# Fitting a two-helix minibinder to an SCP domain

Let's begin with the surface our binder covers. It belongs to an SCP domain-containing protein from Streptosporangiales, and most of it is one face of a helix, together with the positively charged loop that follows. The helix offers small and hydrophobic side chains, flanked by arginines and lysines. Against it lies a 69-residue binder made of two helices.

Here is the target: MHSSRLEEFPMRRPLGLLAAATLLATVGAPMSAAQAVTSAAAKVGTAQENMVVRLVNARRAKKKGCRPVKHHPQLHKAARGHSADMAEHHYFSGTSLDGRSFRDRIEEAGFTGGSGFAENIAKGHPTPAKVVQSWMDTPGTKVNIMNCRLTFIGVGAVEDSNGVIHWTQDFAAK

And here is the starting design: MTDKEFDDLKDPLFAEMISLVKQFMALHNGLPSMNGEDRARALAEMARLEEQMDEVYRKYAEVQELAEQ

This is the structural model for those sequences.
């Protein structure tokens, strides 16, 4: 079950290259297994949500000139909040029960300066691989994943009381 | 670069990423039922899988740069 929304992109150039070619190649001590586990715990979303991001980027990487999207804490907050709302109140819609659009949710989460926005939702897929495949199999949701102008993503995955996972992915260009 | 050359370089990387994510999630989903020693080994393997995913992304970046030249 899918829903897709896309809003117009203003024609803005990105603020410059991400490539600060810093020559600070420090040869530090190897990170211990405990430090590696601690570093992984500081990621933006849950393991499940971050694997959606990795799979989205694997799909995008098959298109020439498409850069990976970065998991943004504020887009993640908006997406997880919407998945939680759908899971708790047992509905499936891009519009919240209180009438907020996905754009409203993104702005309320504190994400500013974005120029293009899109959202996909799904429910009932038990794994990151299945939900990303499902979005890729549907043209209306595939177009958002494969839109190379989008630069950020946020993912929410919340299981409802019946064991059904509600998925939201929000994208923005900045 | 031709579309075939691009696909020949990218398709194995894509297949590898799918496999790595599936392995990671299988370990993650099994964590609650593991004892301390098995759990510690699973967490270490999950960290190694993420390093392999990062390596796949570096290879993607290399292919993208070749395609842009």
């Amino acid at each position: 079950m899918h829903s897709s929304r896309l809003e117009e992109f203003p024609m803005r150039r990105p603020l410059g290259l991400l490539a600060a070619a810093t020559l600070l190649a420090t040869v530090g001590a190897p990170m211990s297994a405990a430090q590696a586990v601690t570093s992984a715990a500081a990621k933006v979303g849950t393991a499940q949500e971050n694997m959606v991001v990795r799979l989205v980027n694997a799909r995008r990487a098959k298109k020439k000139g498409c850069r990976p999207v970065k998991h943004h804490p504020q887009l993640h907050k908006a997406a997880r909040g919407h998945s939680a709302d759908m899971a708790e109140h047992h509905y499936f819609s891009g519009t919240s029960l209180d009438g907020r659009s996905f754009r409203d949710r993104i702005e309320e989460a504190g994400f500013t300066g974005g120029s293009g926005f899109a959202e996909n939702i799904a429910k009932g897929h038990p794994t990151p691989a299945k939900v990303v495949q499902s979005w890729m199999d549907t043209p209306g949701t595939k177009v958002n994943i494969m839109n190379c102008r989008l630069t950020f993503i946020g993912v929410g995955a919340v299981e409802d009381s019946n064991g059904v996972i509600h998925w939201t992915q929000d994208f923005a260009a900045k | 670069m031709t579309d075939k050359e691009f696909d020949d370089l990218k398709d194995p990387l894509f297949a590898e990423m799918i496999s790595l994510v599936k392995q990671f999630m299988a370990l993650h989903n099994g964590l609650p039922s593991m004892n301390g020693e098995d759990r510690a080994r699973a967490l270490a393997e999950m960290a190694r899988l993420e390093e392999q995913m990062d390596e796949v992304y570096r290879k993607y970046a290399e292919v993208q740069e070749l395609a842009e030249q």

Everything we discuss, structures and binding outcomes alike, is predicted by computer and has not been measured.

At the start, the binder's first helix lays F14, M17, V21, F24, M25 and H28 along the target, from K62 back to A47. Its second helix sets M53, Y57 and Y60 beside them, while E50 and D54 form salt bridges with target R54. Each round makes one replacement in the best design so far, which we'll call the template.

## Round 1: I18V

The bottom line on I18V is improved predicted binding, so it enters the template. Position 18 is on the binder's first helix, where isoleucine only grazes target L55. Valine, also branched and hydrophobic but one carbon smaller, does the same. It may fit a little more comfortably, though the contacts don't explain the gain.

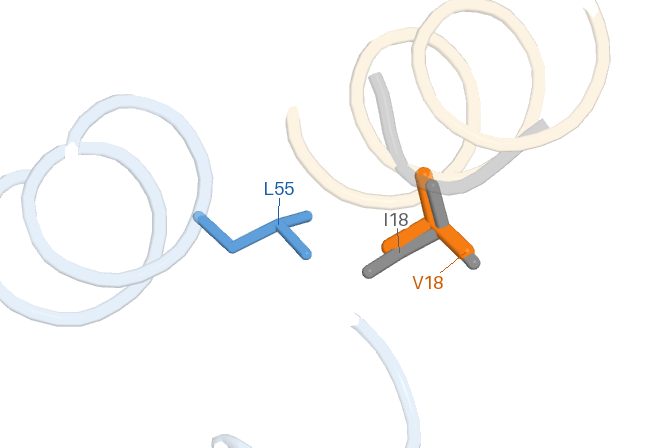
I18V beside target L55, with the old side chain in gray, the new one in orange and the target in blue. In every panel, a dashed line is a polar contact in that particular model; the text goes by what most predictions agree on, which may be fewer bonds.

## Round 2: N29K

In the modelled complex, N29K is an affinity-neutral change, and the template stays as it is. Neither asparagine nor lysine at this first-helix position makes a lasting contact with the target. The added positive charge presumably has nothing close by to attract or repel.

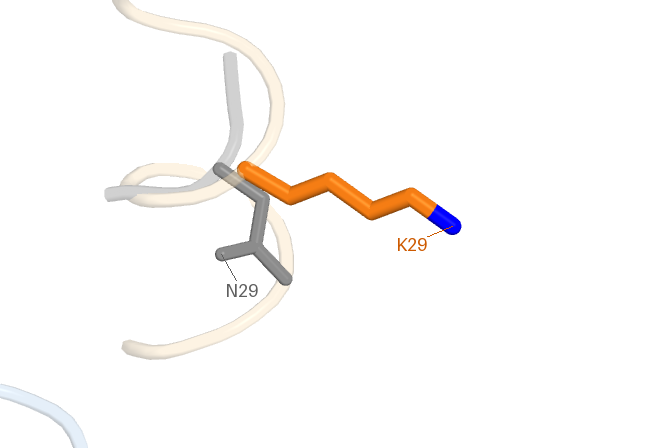
N29K, with no target residue near enough to be drawn.

## Round 3: H28F

The H28F variant is predicted to be a far worse binder than the template, and we leave it behind. One position back along the same helix, histidine rests against target A47, and so does phenylalanine. The contacts therefore don't account for the loss. One possibility is that this edge of the interface suits a smaller, polar ring better than a purely hydrophobic one.

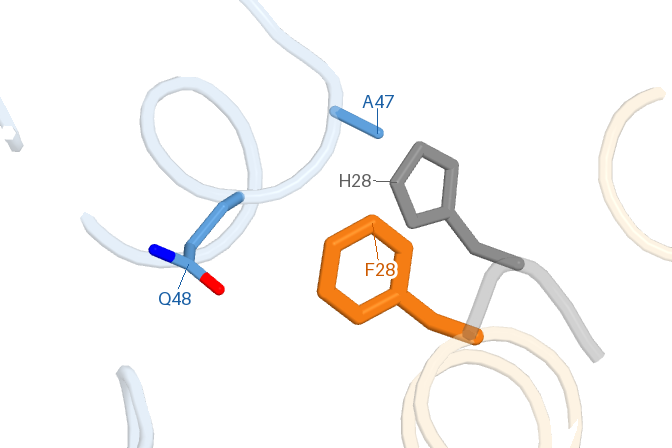
H28F with target A47 and Q48.

## Round 4: Q64R

With Q64R, predicted target engagement is reduced, so glutamine stays. From the binder's second helix, it lies against target K64 and hydrogen-bonds to the backbone of target G65. Arginine gives up both contacts and leans on target R67, bringing two positive charges together. The lost hydrogen bond and the repulsion are both plausible costs in such a basic loop.

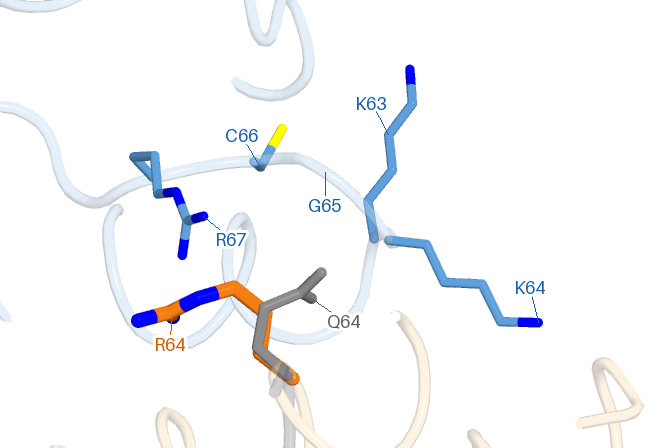
Q64R beside the target loop from K63 to R67.

## Round 5: E50Y

For E50Y, the bottom line is much poorer predicted binding, and the replacement is dropped. This second-helix glutamate forms salt bridges with target K43 and R54. Tyrosine lies against target M51 and R54, but it has no negative charge to offer. The likely lesson is that extra packing here cannot make up for the lost charge pairing.

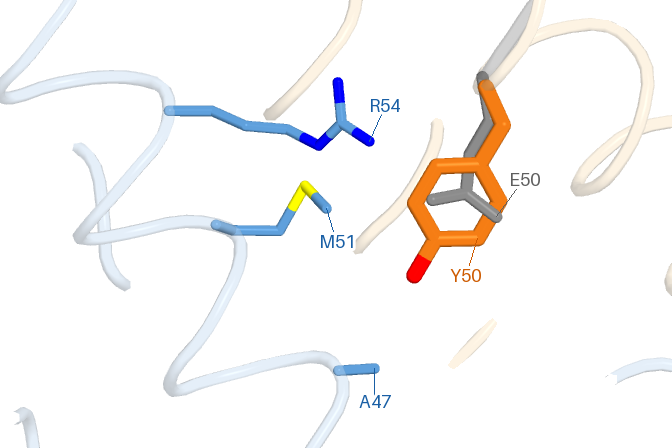
E50Y with target A47, M51 and R54, the old binder laid onto the new pose.

## Round 6: F24V

F24V is computed to be a strongly affinity-reducing change, so the template keeps phenylalanine. Its ring reaches from the first helix to cover target A47 and M51. With valine, the complex has no reliable predicted arrangement, so we can't describe new contacts. Valine is probably too short to cover that hydrophobic patch, and it is also a poorer helix former.

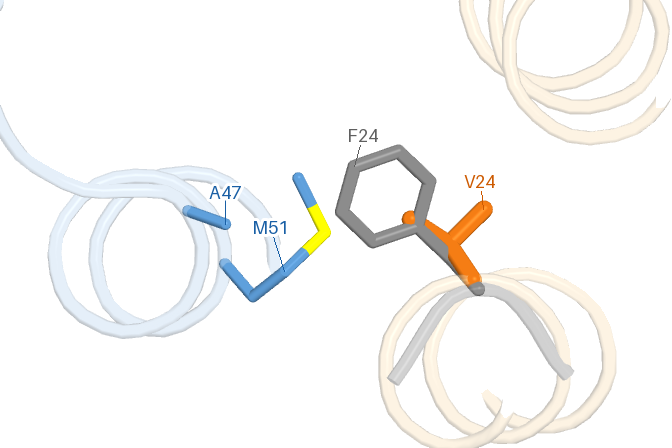
F24V with target A47 and M51, the variant laid onto the earlier design's pose.

## Round 7: M53V

Against this target, M53V is expected to bind far more weakly than the template, and it is set aside. The binder's methionine extends from the second helix to target M51 and R54. Once again, valine leaves the binder's placement uncertain. We can infer that a long, flexible side chain fills this space in a way that a short, branched one cannot.

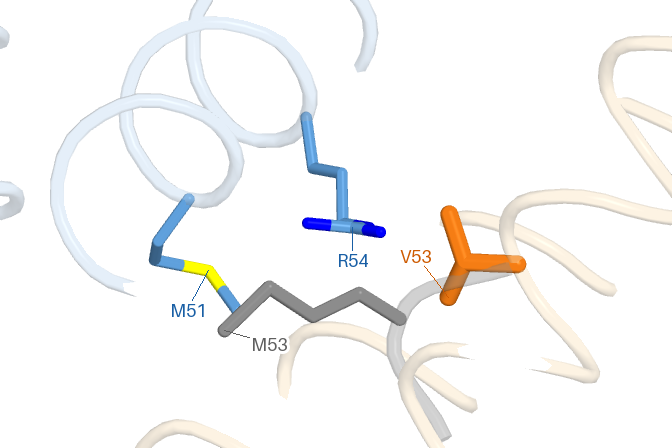
M53V with target M51 and R54.

## Round 8: Y60F

The predicted effect of Y60F is improved target engagement, and the template now carries I18V/Y60F. Both rings sit on the second helix against target A58 and A61, and elsewhere binder K10 gains a contact with target K62. The chemical difference is just a hydroxyl group. Alanine side chains cannot hydrogen-bond to it, so a fully nonpolar residue may suit this spot better.

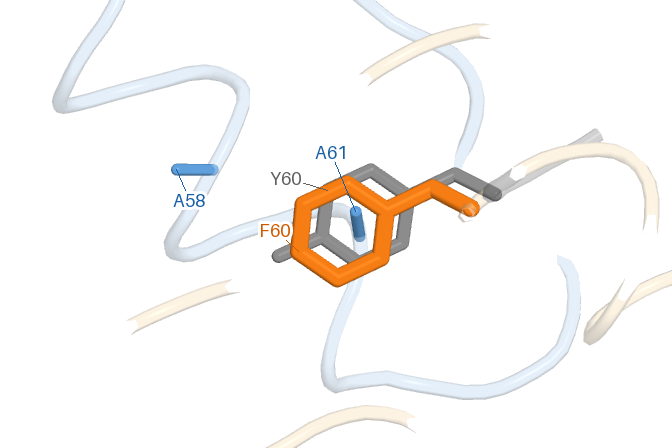
Y60F with target A58 and A61.

## Round 9: N29K

N29K returns on the updated template, and the bottom line is that predicted binding is essentially unaffected. Neither residue at binder position 29 settles against the target. Binder Q64 loses its packing against target K64, with no evident cost. We keep asparagine.

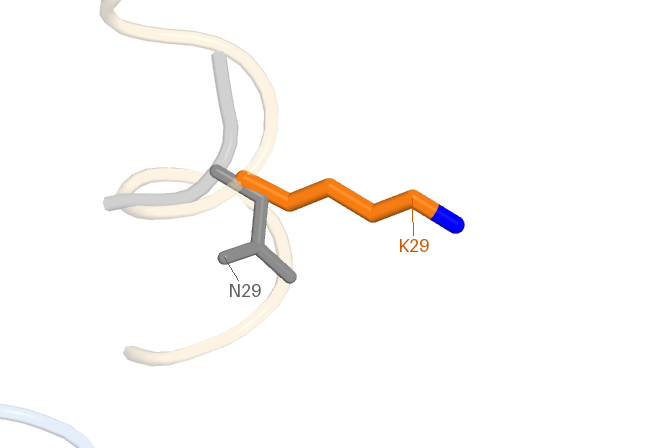
N29K on the updated template, with no target residue within drawing distance.

## Round 10: A44K

For the computed complex, A44K is neutral in affinity, and it isn't carried forward. Alanine on the binder's second helix has no persistent partner on the target, and the much longer lysine finds none either. Both are comfortable in helices, which may be why the exchange matters so little.

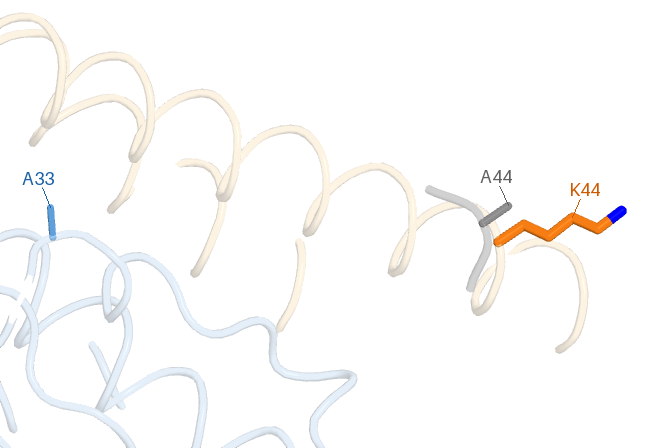
A44K with target A33.

## Round 11: D3S

The D3S variant is predicted to be about as good a binder as the template, which remains unchanged. Aspartate, at the start of the first helix, forms a salt bridge with target K64. Serine makes no regular contact, and binder F6 also slips away from target K62. A salt bridge this peripheral is probably well exposed to water and worth little.

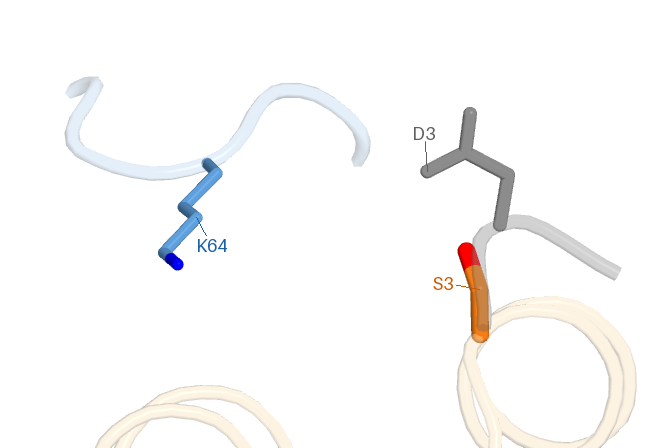
D3S with target K64.

## Round 12: V18A

With V18A, modelled engagement falls far below that of the template, so valine stays. Alanine brushes target L55 just as valine does, and the contact that disappears is a distant one, between binder F6 and target K62. That hardly explains so large a drop. Taking isoleucine, valine and alanine together, we might infer an optimum size, with valine supporting the local packing and alanine leaving a gap.

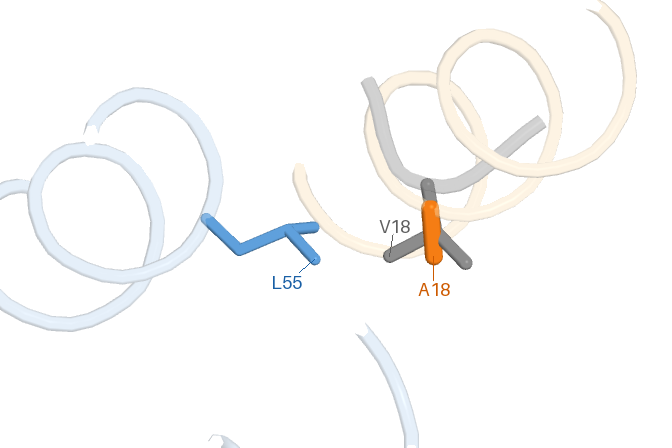
V18A with target L55.

## Round 13: K10M

The bottom line on K10M is stronger predicted binding, making the template I18V/Y60F/K10M. This first-helix lysine lies against target K62 and hydrogen-bonds to its backbone, but that puts two positive charges side by side. Methionine nestles against target A61 instead, and binder Q64 gains a hydrogen bond to the backbone of that same alanine. Keeping a long side chain while removing the charge plausibly outweighs the lysine's lost hydrogen bond.

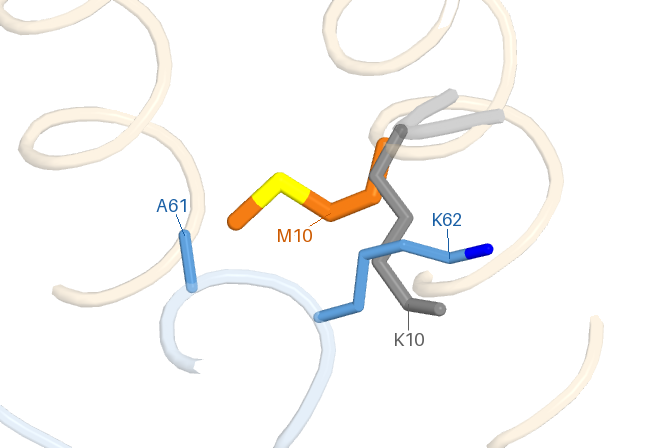
K10M with target A61 and K62.

## Round 14: E68S

E68S comes out as an affinity-neutral change in the prediction, and we retain glutamate. At the tip of the binder's second helix, it forms a salt bridge with target R67, while serine holds no contact. As with binder D3, a charge pair near a chain end seems to contribute little, perhaps because such ends are mobile.

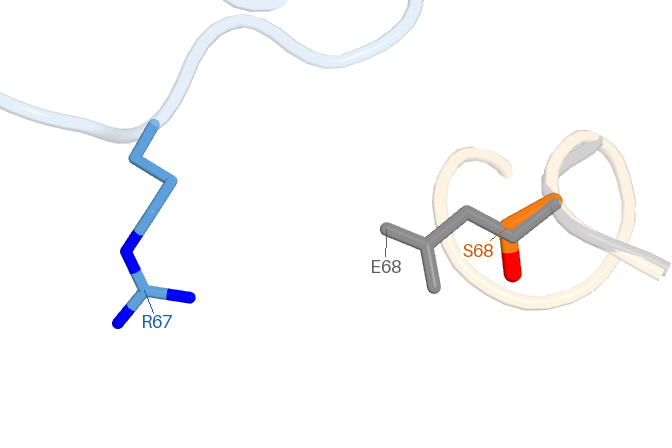
E68S with target R67.

## Round 15: F60I

The F60I variant is expected to bind about as well as the template, so phenylalanine stays. The ring covers target A58 and A61, whereas isoleucine only skims A61. Meanwhile binder M10 picks up a contact with target K62, which might compensate. Across tyrosine, phenylalanine and isoleucine, being nonpolar seems to matter more here than being aromatic.

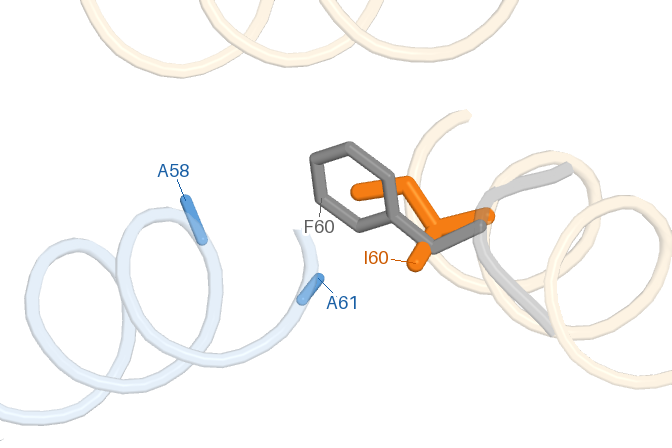
F60I with target A58 and A61.

## Round 16: A47S

Under A47S, predicted target engagement is comparable to the template's, and the replacement isn't adopted. This is the binder's own A47, on its second helix. Neither alanine nor serine stays in touch with the target, so the added hydroxyl apparently has little to influence.

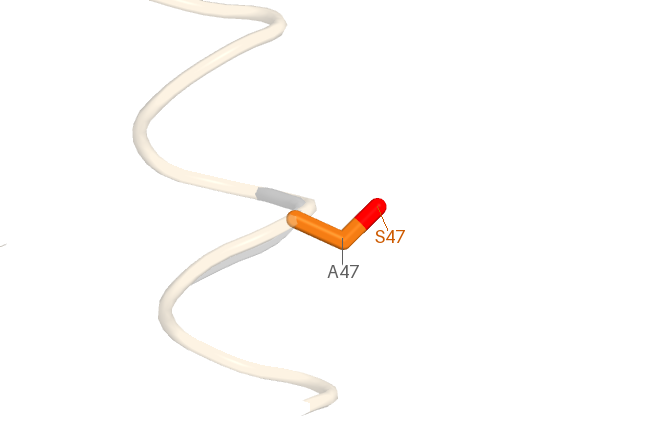
A47S with the old binder laid onto the new pose, and no target residue close enough to show.

## What this target wants

The best design overall is K10M/I18V/Y60F. It is predicted to bind far better than the starting design, and its modelled interface is a confident one.

Here is its sequence: MTDKEFDDLMDPLFAEMVSLVKQFMALHNGLPSMNGEDRARALAEMARLEEQMDEVYRKFAEVQELAEQ

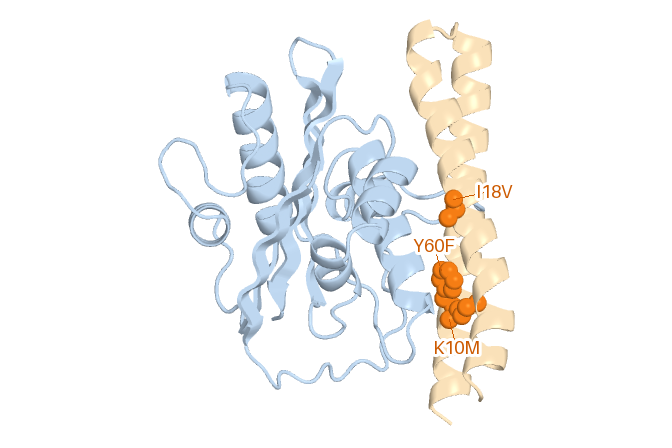
The whole final complex, with the target in pale blue, the binder in pale orange and the side chains of K10M/I18V/Y60F as orange spheres.

The predictions favor substantial hydrophobic side chains around target M51, namely phenylalanine at binder position 24 and methionine at 53. They favor glutamate at binder position 50, paired with target K43 and R54, histidine over phenylalanine at 28, and valine over both isoleucine and alanine at 18. Binder F14, M17, V21, M25, D54 and Y57 also line the interface, though no round tests them.

Near target A61, the predictions favor nonpolar residues, with methionine at binder position 10 and phenylalanine or isoleucine at 60. Glutamine suits binder position 64, where it hydrogen-bonds to the target's backbone. Binder positions 29, 44 and 47 tolerate the replacements tried, and the outlying salt bridges from D3 and E68 each appear dispensable.

What the predictions tell us to avoid is shrinking the binder's hydrophobic anchors, giving up the negative charge at position 50, and placing positive charge at 10 or 64, right beside the target's own lysines and arginines.